# Designing a nanobody against an S4 domain protein

The target is a bacterial RNA-binding S4 domain-containing protein.

Target sequence: MVETSGPAIRLDKWLWHARFVKTRGLGADYAERGRVRLNGQPALKAHQNIRIGDVLTLGFGPKPRVVRVLGLGERRGPAPEAQMLYEDITPAG

Starting nanobody (both chains are numbered sequentially, with no antibody scheme): QVQLQESGGGLVQPGGSLRLSCAASGTSSRILVMGWYRQAPGKERELVASIIYTGRTLYAESVEGRFTISRDNVKNTLYLQMNSLKPEDTAMYYCRDITYNSWGQGTQVTVSS

In silico complex, binder last:
């Protein structure tokens, strides 16, 4: 079975690049504790690959956030740079 | 692979205007997020403005109200209209396909009194 083509990044690394977590280790922990859904399914592995266009549900606070991956990032940059890696599509209400 | 070519840089007096262009060519892949960055000597490269495929824009505080980012989907071209230029806007300006992490070669903008 062949994975989808195109660039990919580990979920834990992306969460850190996009500034959803302060450390890569915390990103891995949240993923492995079931705090992340990938395209509607639980993401149970920190090294789970994600790609441009994937939708993540992030259960990191009192309300879940839903984001679409727009970029993979090369680094954990300043907040404005990180914000360009995703669009927030959390339903209103 | 997207190829990016900037143009429109130059020397202007304070208060002047320039319009930067960035032509995107290569594959027919849809570009979701594009932006302009700048780097002044001795400083880190910083985001100036960005636009996503839905038309939503983001500006750095230092340029908001003076710069306007826009996109021509027919020509596949990104623009940065820079008004009320200040000496501190002097930098090499780079076009970036943020989604696939591609950079242009840069175009120099110099604002001198």
């Amino acid at each position: 079975m062949v994975e989808t083509s195109g660039p990919a990044i580990r979920l834990d690394k992306w969460l850190w690049h996009a500034r959803f977590v302060k450390t890569r280790g915390l990103g891995a922990d949240y993923a492995e504790r079931g705090r992340v859904r990938l395209n509607g399914q639980p993401a149970l592995k920190a090294h789970q690959n994600i790609r441009i266009g994937d939708v993540l549900t992030l259960g990191f606070g009192p309300k879940p956030r839903v984001v679409r991956v727009l970029g993979l990032g090369e680094r954990r940059g300043p907040a404005p740079e990180a914000q360009m890696l995703y669009e927030d599509i959390t339903p209103a209400g | 692979q997207v190829q990016l070519q900037e143009s429109g840089g130059g020397l202007v007096q304070p208060g002047g205007s320039l319009r930067l262009s960035c032509a995107a060519s290569g594959t027919s892949s849809r570009i979701l997020v594009m932006g302009w960055y700048r780097q002044a000597p001795g400083k880190e490269r910083e985001l100036v403005a960005s636009i996503i495929y839905t038309g939503r824009t983001l500006y750095a505080e230092s340029v908001e109200g003076r710069f306007t980012i826009s996109r021509d989907n027919v020509k596949n071209t990104l623009y940065l209209q820079m008004n009320s230029l200040k000496p501190e806007d002097t930098a090499m300006y780079y076009c970036r396909d943020i989604t696939y992490n591609s950079w242009g070669q840069g175009t120099q903008v110099t604002v001198s009194s």

All structures here are predictions, and each mutation's effect comes from comparing computed interface scores, not from measurement.

Round 1. The binder receives R30I in CDR1 and L58V in CDR2. Arg30 has no steady contact with the target, while Leu58 packs against the target's helical Met84. The pair is predicted to bind better and is carried forward. Ile30 also makes no steady contact, but Val58 now rests on target Pro80. A shorter, branched side chain may suit this helix, although the two mutations cannot be credited separately.

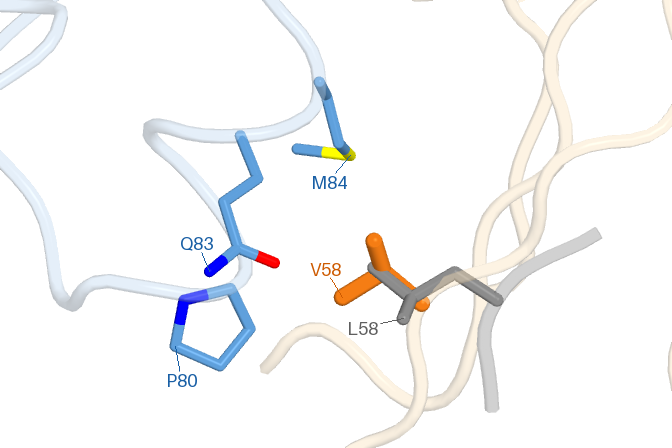
L58V beside target Pro80, Gln83 and Met84, with the old side chain in gray, the new one in orange and target residues in blue. Here and below, any dashes link polar atoms that lie close in one sampled model; only those that persist from model to model count as bonds in the text.

Round 2. V58L restores leucine where the binder meets target Pro80, and N101G removes a CDR3 side chain that hydrogen-bonds to target Glu74. Computed binding goes down relative to the best design so far, so neither is kept. The variant has no reliable placement on the target, which leaves open whether either change or their combination is responsible.

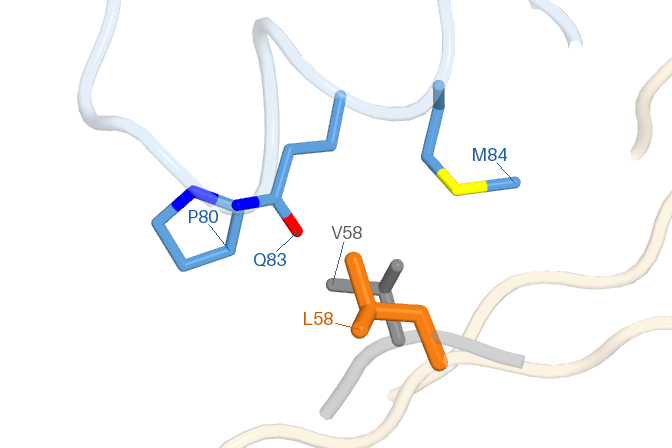
V58L with target Pro80, Gln83 and Met84.

Round 3. S50T and Y59W enlarge two CDR2 residues. Ser50 sits against target Met84, and Tyr59 only grazes target Pro80. The result is a poorer predicted binder and is dropped. Its position on the target is uncertain; crowding near the helix is one possibility, but it cannot be pinned on either mutation.

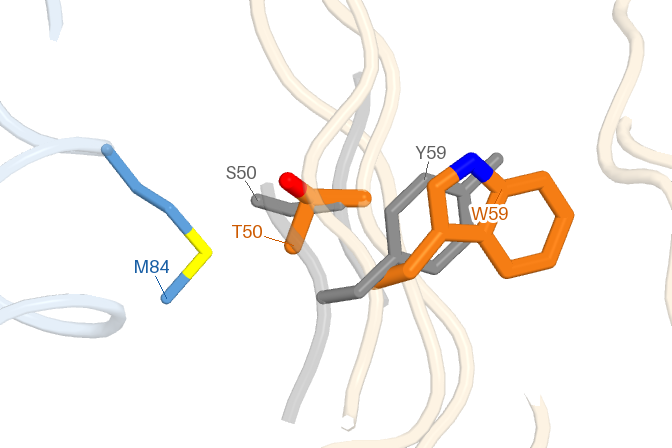
S50T and Y59W with target Met84.

Round 4. I98M replaces a branched CDR3 residue that packs on target Met84 with a longer, flexible one. Predicted affinity is far higher, and this becomes the best design so far. Met98 itself only brushes target Gly71, Glu81 and Met84. Elsewhere in the binder, framework Tyr37 gains packing on Glu81 and Arg96 forms a salt bridge with it, while Asn101 loses its hydrogen bond to Glu74. The benefit appears indirect: removing the branch near the backbone may let neighbouring residues settle against the helix.

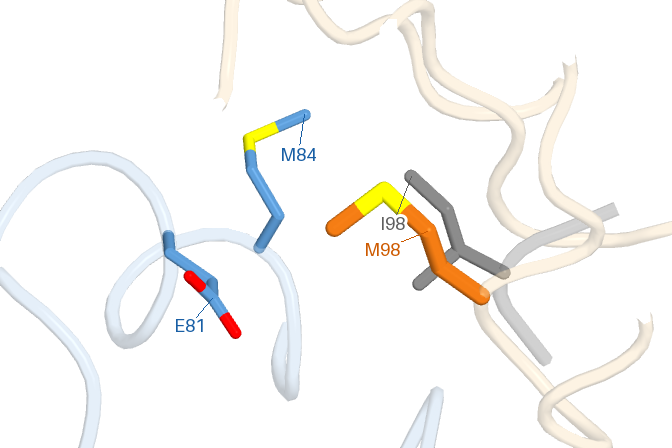
I98M with target Glu81 and Met84.

Round 5. T99N alters a CDR3 threonine that packs on target Ile52 and hydrogen-bonds to the backbone of target Leu70. Computed binding goes down sharply, and Thr99 stays. Asparagine preserves the hydrogen bond but loses the packing. Threonine offers a methyl group as well as a hydroxyl, and that nonpolar part probably matters beside the target's isoleucine.

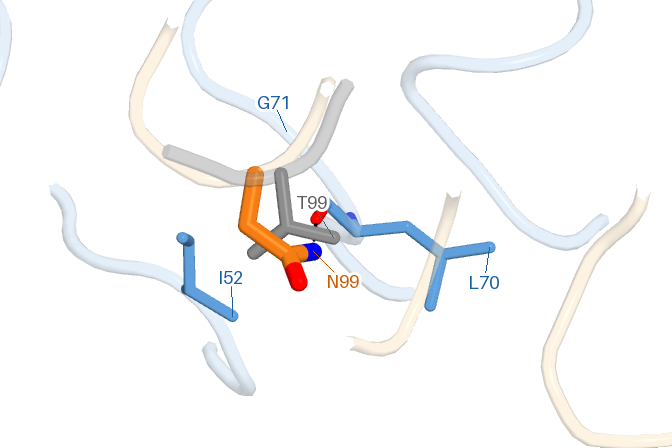
T99N with target Ile52, Leu70 and Gly71.

Round 6. S50D puts a negative charge at the CDR2 position lying against target Met84. The variant is far inferior by the score and is set aside. No dependable complex is predicted. A carboxylate would plausibly be costly here, shielded from water by a methionine and close to the target's acidic Glu81.

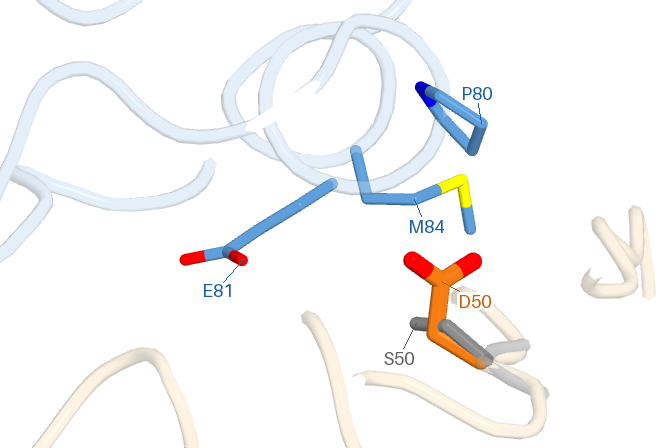
S50D, overlaid on the earlier design's pose, with target Pro80, Glu81 and Met84.

Round 7. R56Q in CDR2 comes together with M98R in CDR3. Arg56 hydrogen-bonds to the backbone of target Gln83 and Tyr86, and Met98 lightly touches target Gly71, Glu81 and Met84. This combination is predicted to bind much worse and is discarded. It has no trustworthy pose. Glutamine may be too short to replace Arg56, and a charge at 98 may be hard to bury, but the effects are confounded.

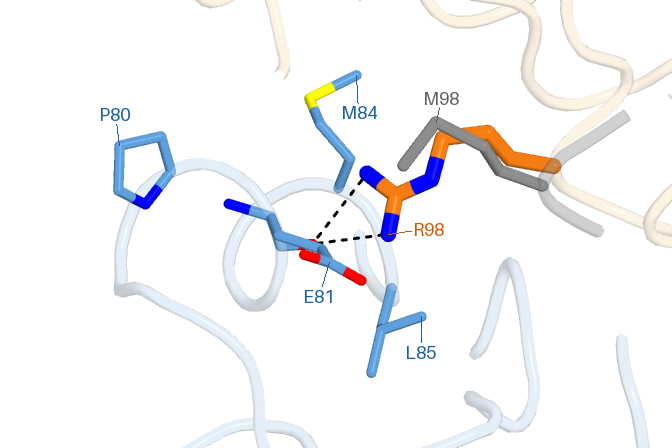
M98R with target Pro80, Glu81, Met84 and Leu85.

Round 8. V33K substitutes lysine for a CDR1 valine that contacts both Leu70 and Met84 of the target. Predicted affinity is much lower, so valine remains. The prediction cannot place this variant with confidence. Leu70 and Met84 form a hydrophobic patch, which probably has little room for a long side chain and little to offer its charge.

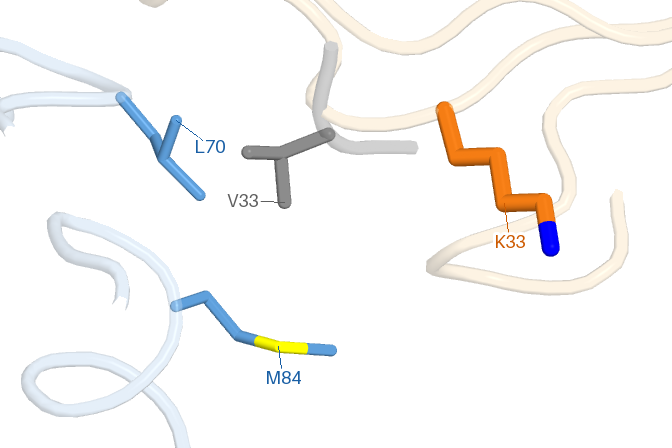
V33K with target Leu70 and Met84.

Round 9. R56H changes the CDR2 arginine on its own, the one bonded to the backbone of target Gln83 and Tyr86. It yields a far poorer predicted binder and is not retained. His56 makes neither hydrogen bond and only skims target Met84. Arginine's length and multiple donor groups seem necessary to reach both backbone sites.

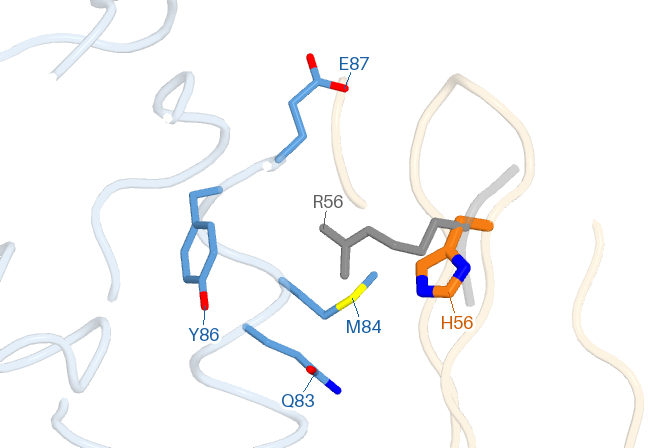
R56H with target Gln83, Met84, Tyr86 and Glu87.

Round 10. S50T is paired with I51S in CDR2. Ser50 packs on target Met84, which Ile51 scarcely contacts. Computed binding goes down steeply, and both mutations are dropped. Thr50 still meets Met84, while Ser51 has no steady contact. Binder Met98 and Asn101 gain packing on target Met84 and Gly73 respectively. However, binder Leu47 leaves target Pro80, binder Ile52 leaves target Leu70, and Arg56 loses its bond to target Gln83. Such scattered changes suggest that the binder shifts on the target.

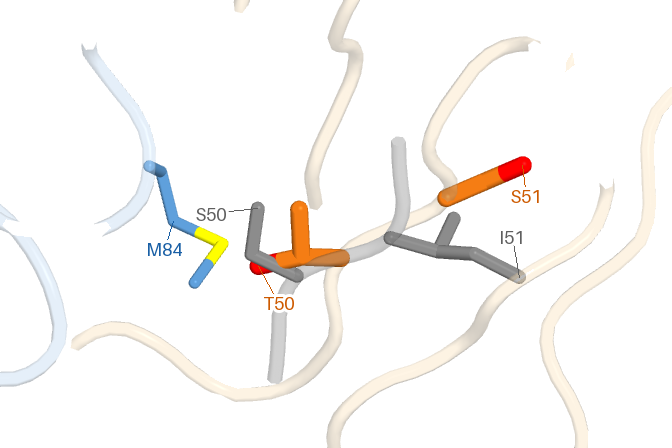
S50T and I51S with target Met84.

Round 11. The mutations are T54I in CDR2 and M98Q in CDR3. Thr54 grazes target Glu87, as Met98 does target Gly71, Glu81 and Met84. By the score the pair is far inferior, and the best design so far stands. Ile54 still just reaches Glu87, and Gln98 brushes target Gly71, Leu72 and Met84. Binder Leu32 loses its packing on target Leu70, and Tyr53 its hydrogen bond to Glu87. Lightly contacting residues may thus help position their neighbours, though either mutation could be the cause.

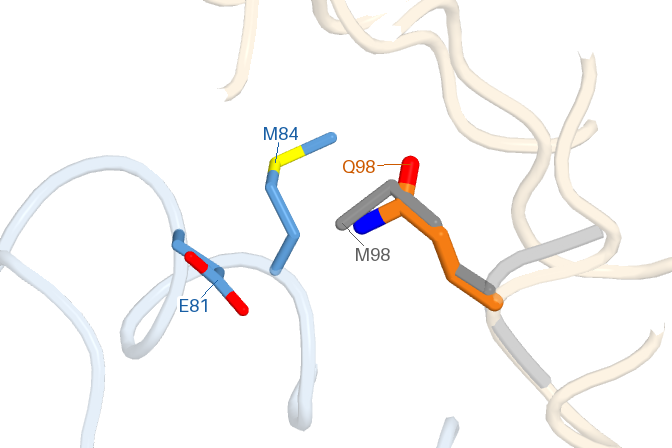
M98Q with target Glu81 and Met84.

Round 12. S50R places a long, positive side chain where the binder's serine meets target Met84. Predicted affinity is far lower, and serine is kept. No convincing pose emerges. Since both charges fare badly at this position, limited space or the cost of burying a charge is a likelier explanation than its sign.

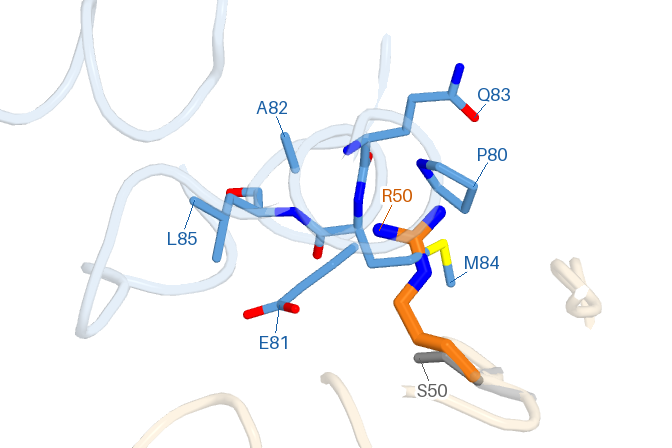
S50R, overlaid on the earlier design's pose, with the target stretch from Pro80 to Leu85.

Round 13. N101L makes a CDR3 residue hydrophobic; the asparagine now lies against target Glu74 without a hydrogen bond. The variant is predicted to bind worse and is left behind. Leu101 keeps the contact with Glu74, but binder Tyr37 and Arg96 both lose their hold on target Glu81. The bulkier nonpolar group may disturb the arrangement that appeared in round 4.

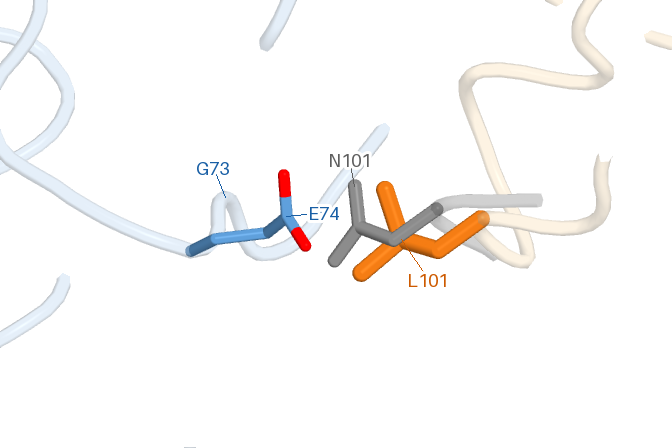
N101L with target Gly73 and Glu74.

Round 14. T99K lengthens and charges the CDR3 residue that engages target Ile52 and the Leu70 backbone. Computed binding goes down by a wide margin, so the mutation is rejected. The binder's placement becomes uncertain. Like asparagine, lysine lacks threonine's compact pairing of methyl and hydroxyl, which this site appears to favor.

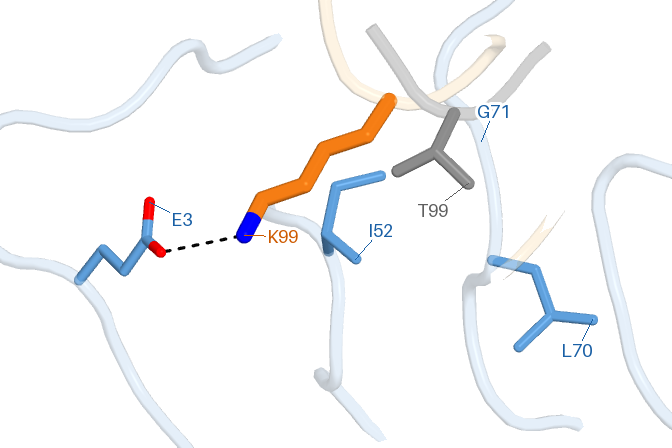
T99K with target Glu3, Ile52, Leu70 and Gly71.

Round 15. S50T is now tested alone, adding one methyl group to the serine against target Met84. This is a much poorer predicted binder, and Ser50 remains. Thr50 retains the Met84 contact, and the one loss is binder Tyr100's packing on target Ile52. The contacts hardly explain so large a drop. Still, every replacement tried here is larger than serine, which suggests a tight space.

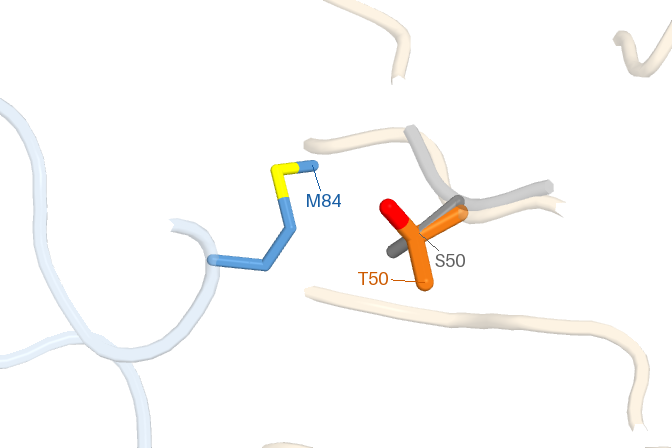
S50T with target Met84.

Round 16. V58A trims the CDR2 valine, which in the best design so far touches both Pro80 and Met84 of the target. Predicted affinity is lower, and valine is retained. Ala58 reaches Met84 but not Pro80, and binder Arg56 loses its hydrogen bond to target Gln83. Together with the leucine variants, this points to valine as a suitable size for spanning the helix surface.

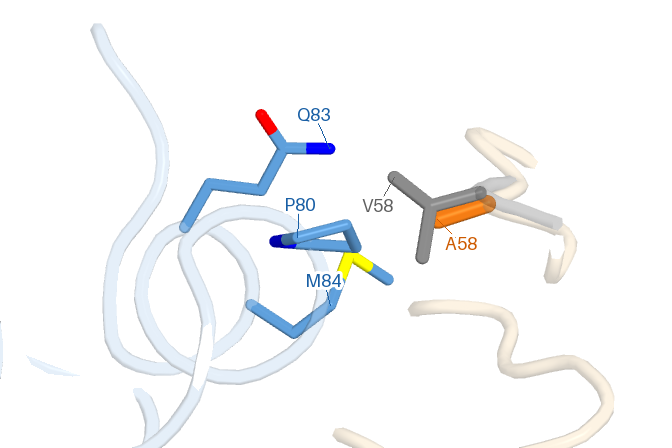
V58A with target Pro80, Gln83 and Met84.

Round 17. I52L and R56M both lie in CDR2. The binder's Ile52 packs on target Leu70 and Met84, and Arg56 bonds to the target backbone at Gln83 and Tyr86. The design is predicted to bind far worse and is not adopted. Leu52 keeps both contacts and binder Met98 gains packing on Met84, but Met56 merely brushes that residue. The missing hydrogen bonds are the likely cause, as with histidine, although I52L is not tested alone.

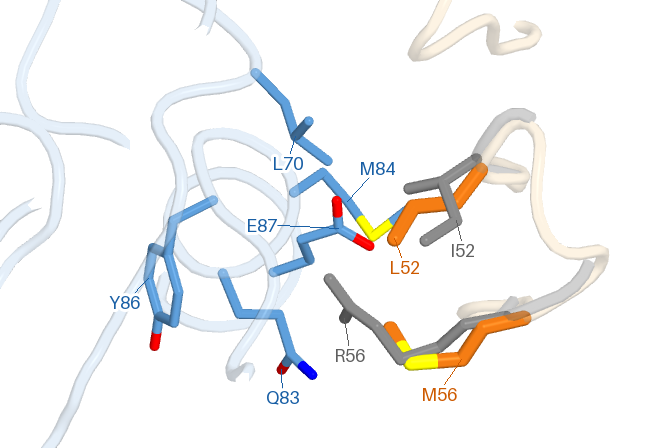
I52L and R56M with target Leu70, Gln83, Met84, Tyr86 and Glu87.

Round 18. N101G, this time alone, removes the CDR3 side chain resting on target Glu74. Computed binding is essentially unchanged, and the best design so far keeps its asparagine. Gly101 has only a faint contact with Glu74, so that packing seems to contribute little. This hints at V58L as the liability in round 2, but Asn101 still made a hydrogen bond then, so the comparison is imperfect.

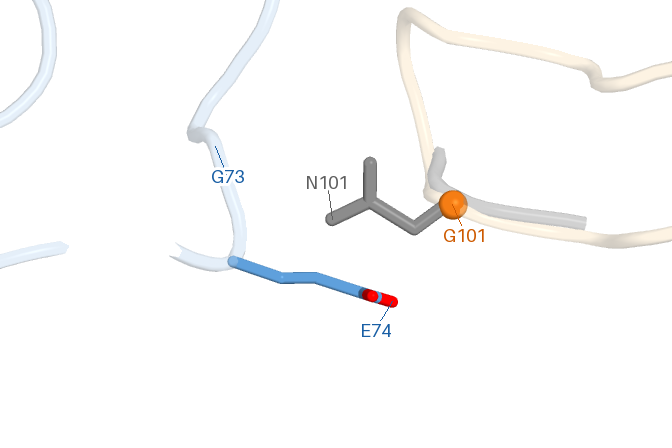
N101G with target Gly73 and Glu74.

Round 19. I52L in CDR2 is combined with T99Y in CDR3. Binder Ile52 covers target Leu70 and Met84, while Thr99 contacts the target's own Ile52 and the Leu70 backbone. The variant is far inferior by the score and is discarded. No reliable pose is found. An aromatic ring may not fit where threonine sits, consistent with the other replacements at 99, but I52L may contribute too.

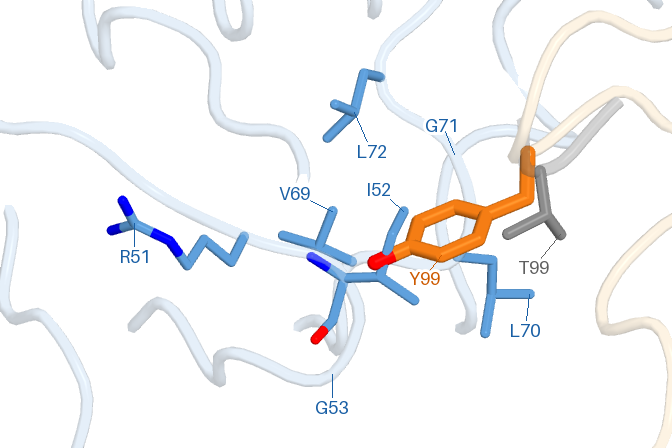
T99Y, overlaid on the earlier design's pose, with target residues including Ile52, Leu70 and Gly71.

The best design overall is the one from round 4, carrying R30I, L58V and I98M. Its predicted affinity is far higher than that of the starting nanobody, and its modelled interface is moderately confident.

Final sequence: QVQLQESGGGLVQPGGSLRLSCAASGTSSIILVMGWYRQAPGKERELVASIIYTGRTVYAESVEGRFTISRDNVKNTLYLQMNSLKPEDTAMYYCRDMTYNSWGQGTQVTVSS

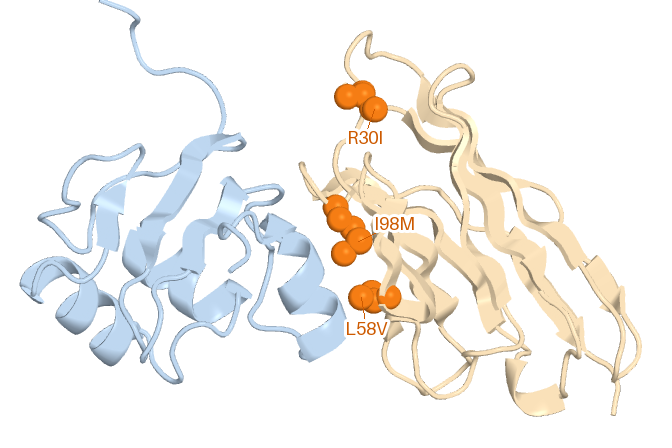
The final complex, with the target in pale blue, the binder in pale orange and side chains that differ from the start as orange spheres.

What does this target want from a binder? The predictions favor compact, nonpolar cover for its Leu70, Pro80 and Met84, supplied by binder Leu32, Val33, Leu47, Ile52 and Val58, with a small serine at 50 against Met84. At 98 they favor flexible methionine over isoleucine, apparently because Tyr37 and Arg96 can then engage target Glu81.

Around this core, they favor precisely placed polar groups. Binder Arg56 reaches the target backbone at Gln83 and Tyr86, Arg96 pairs with target Glu74 and Glu81, and Tyr53 bonds to target Glu87. Thr99 combines a bond to the Leu70 backbone with packing on target Ile52, and Tyr100 covers that isoleucine and target Pro7. Several of these residues, including Tyr53, Arg96 and Tyr100, are never mutated, so their roles rest on modelled contacts alone.

The predictions disfavor lysine at 33, anything larger than serine at 50, shrinking Val58 to alanine, and replacing Arg56 or Thr99. Position 101 tolerates glycine, but leucine there is best avoided.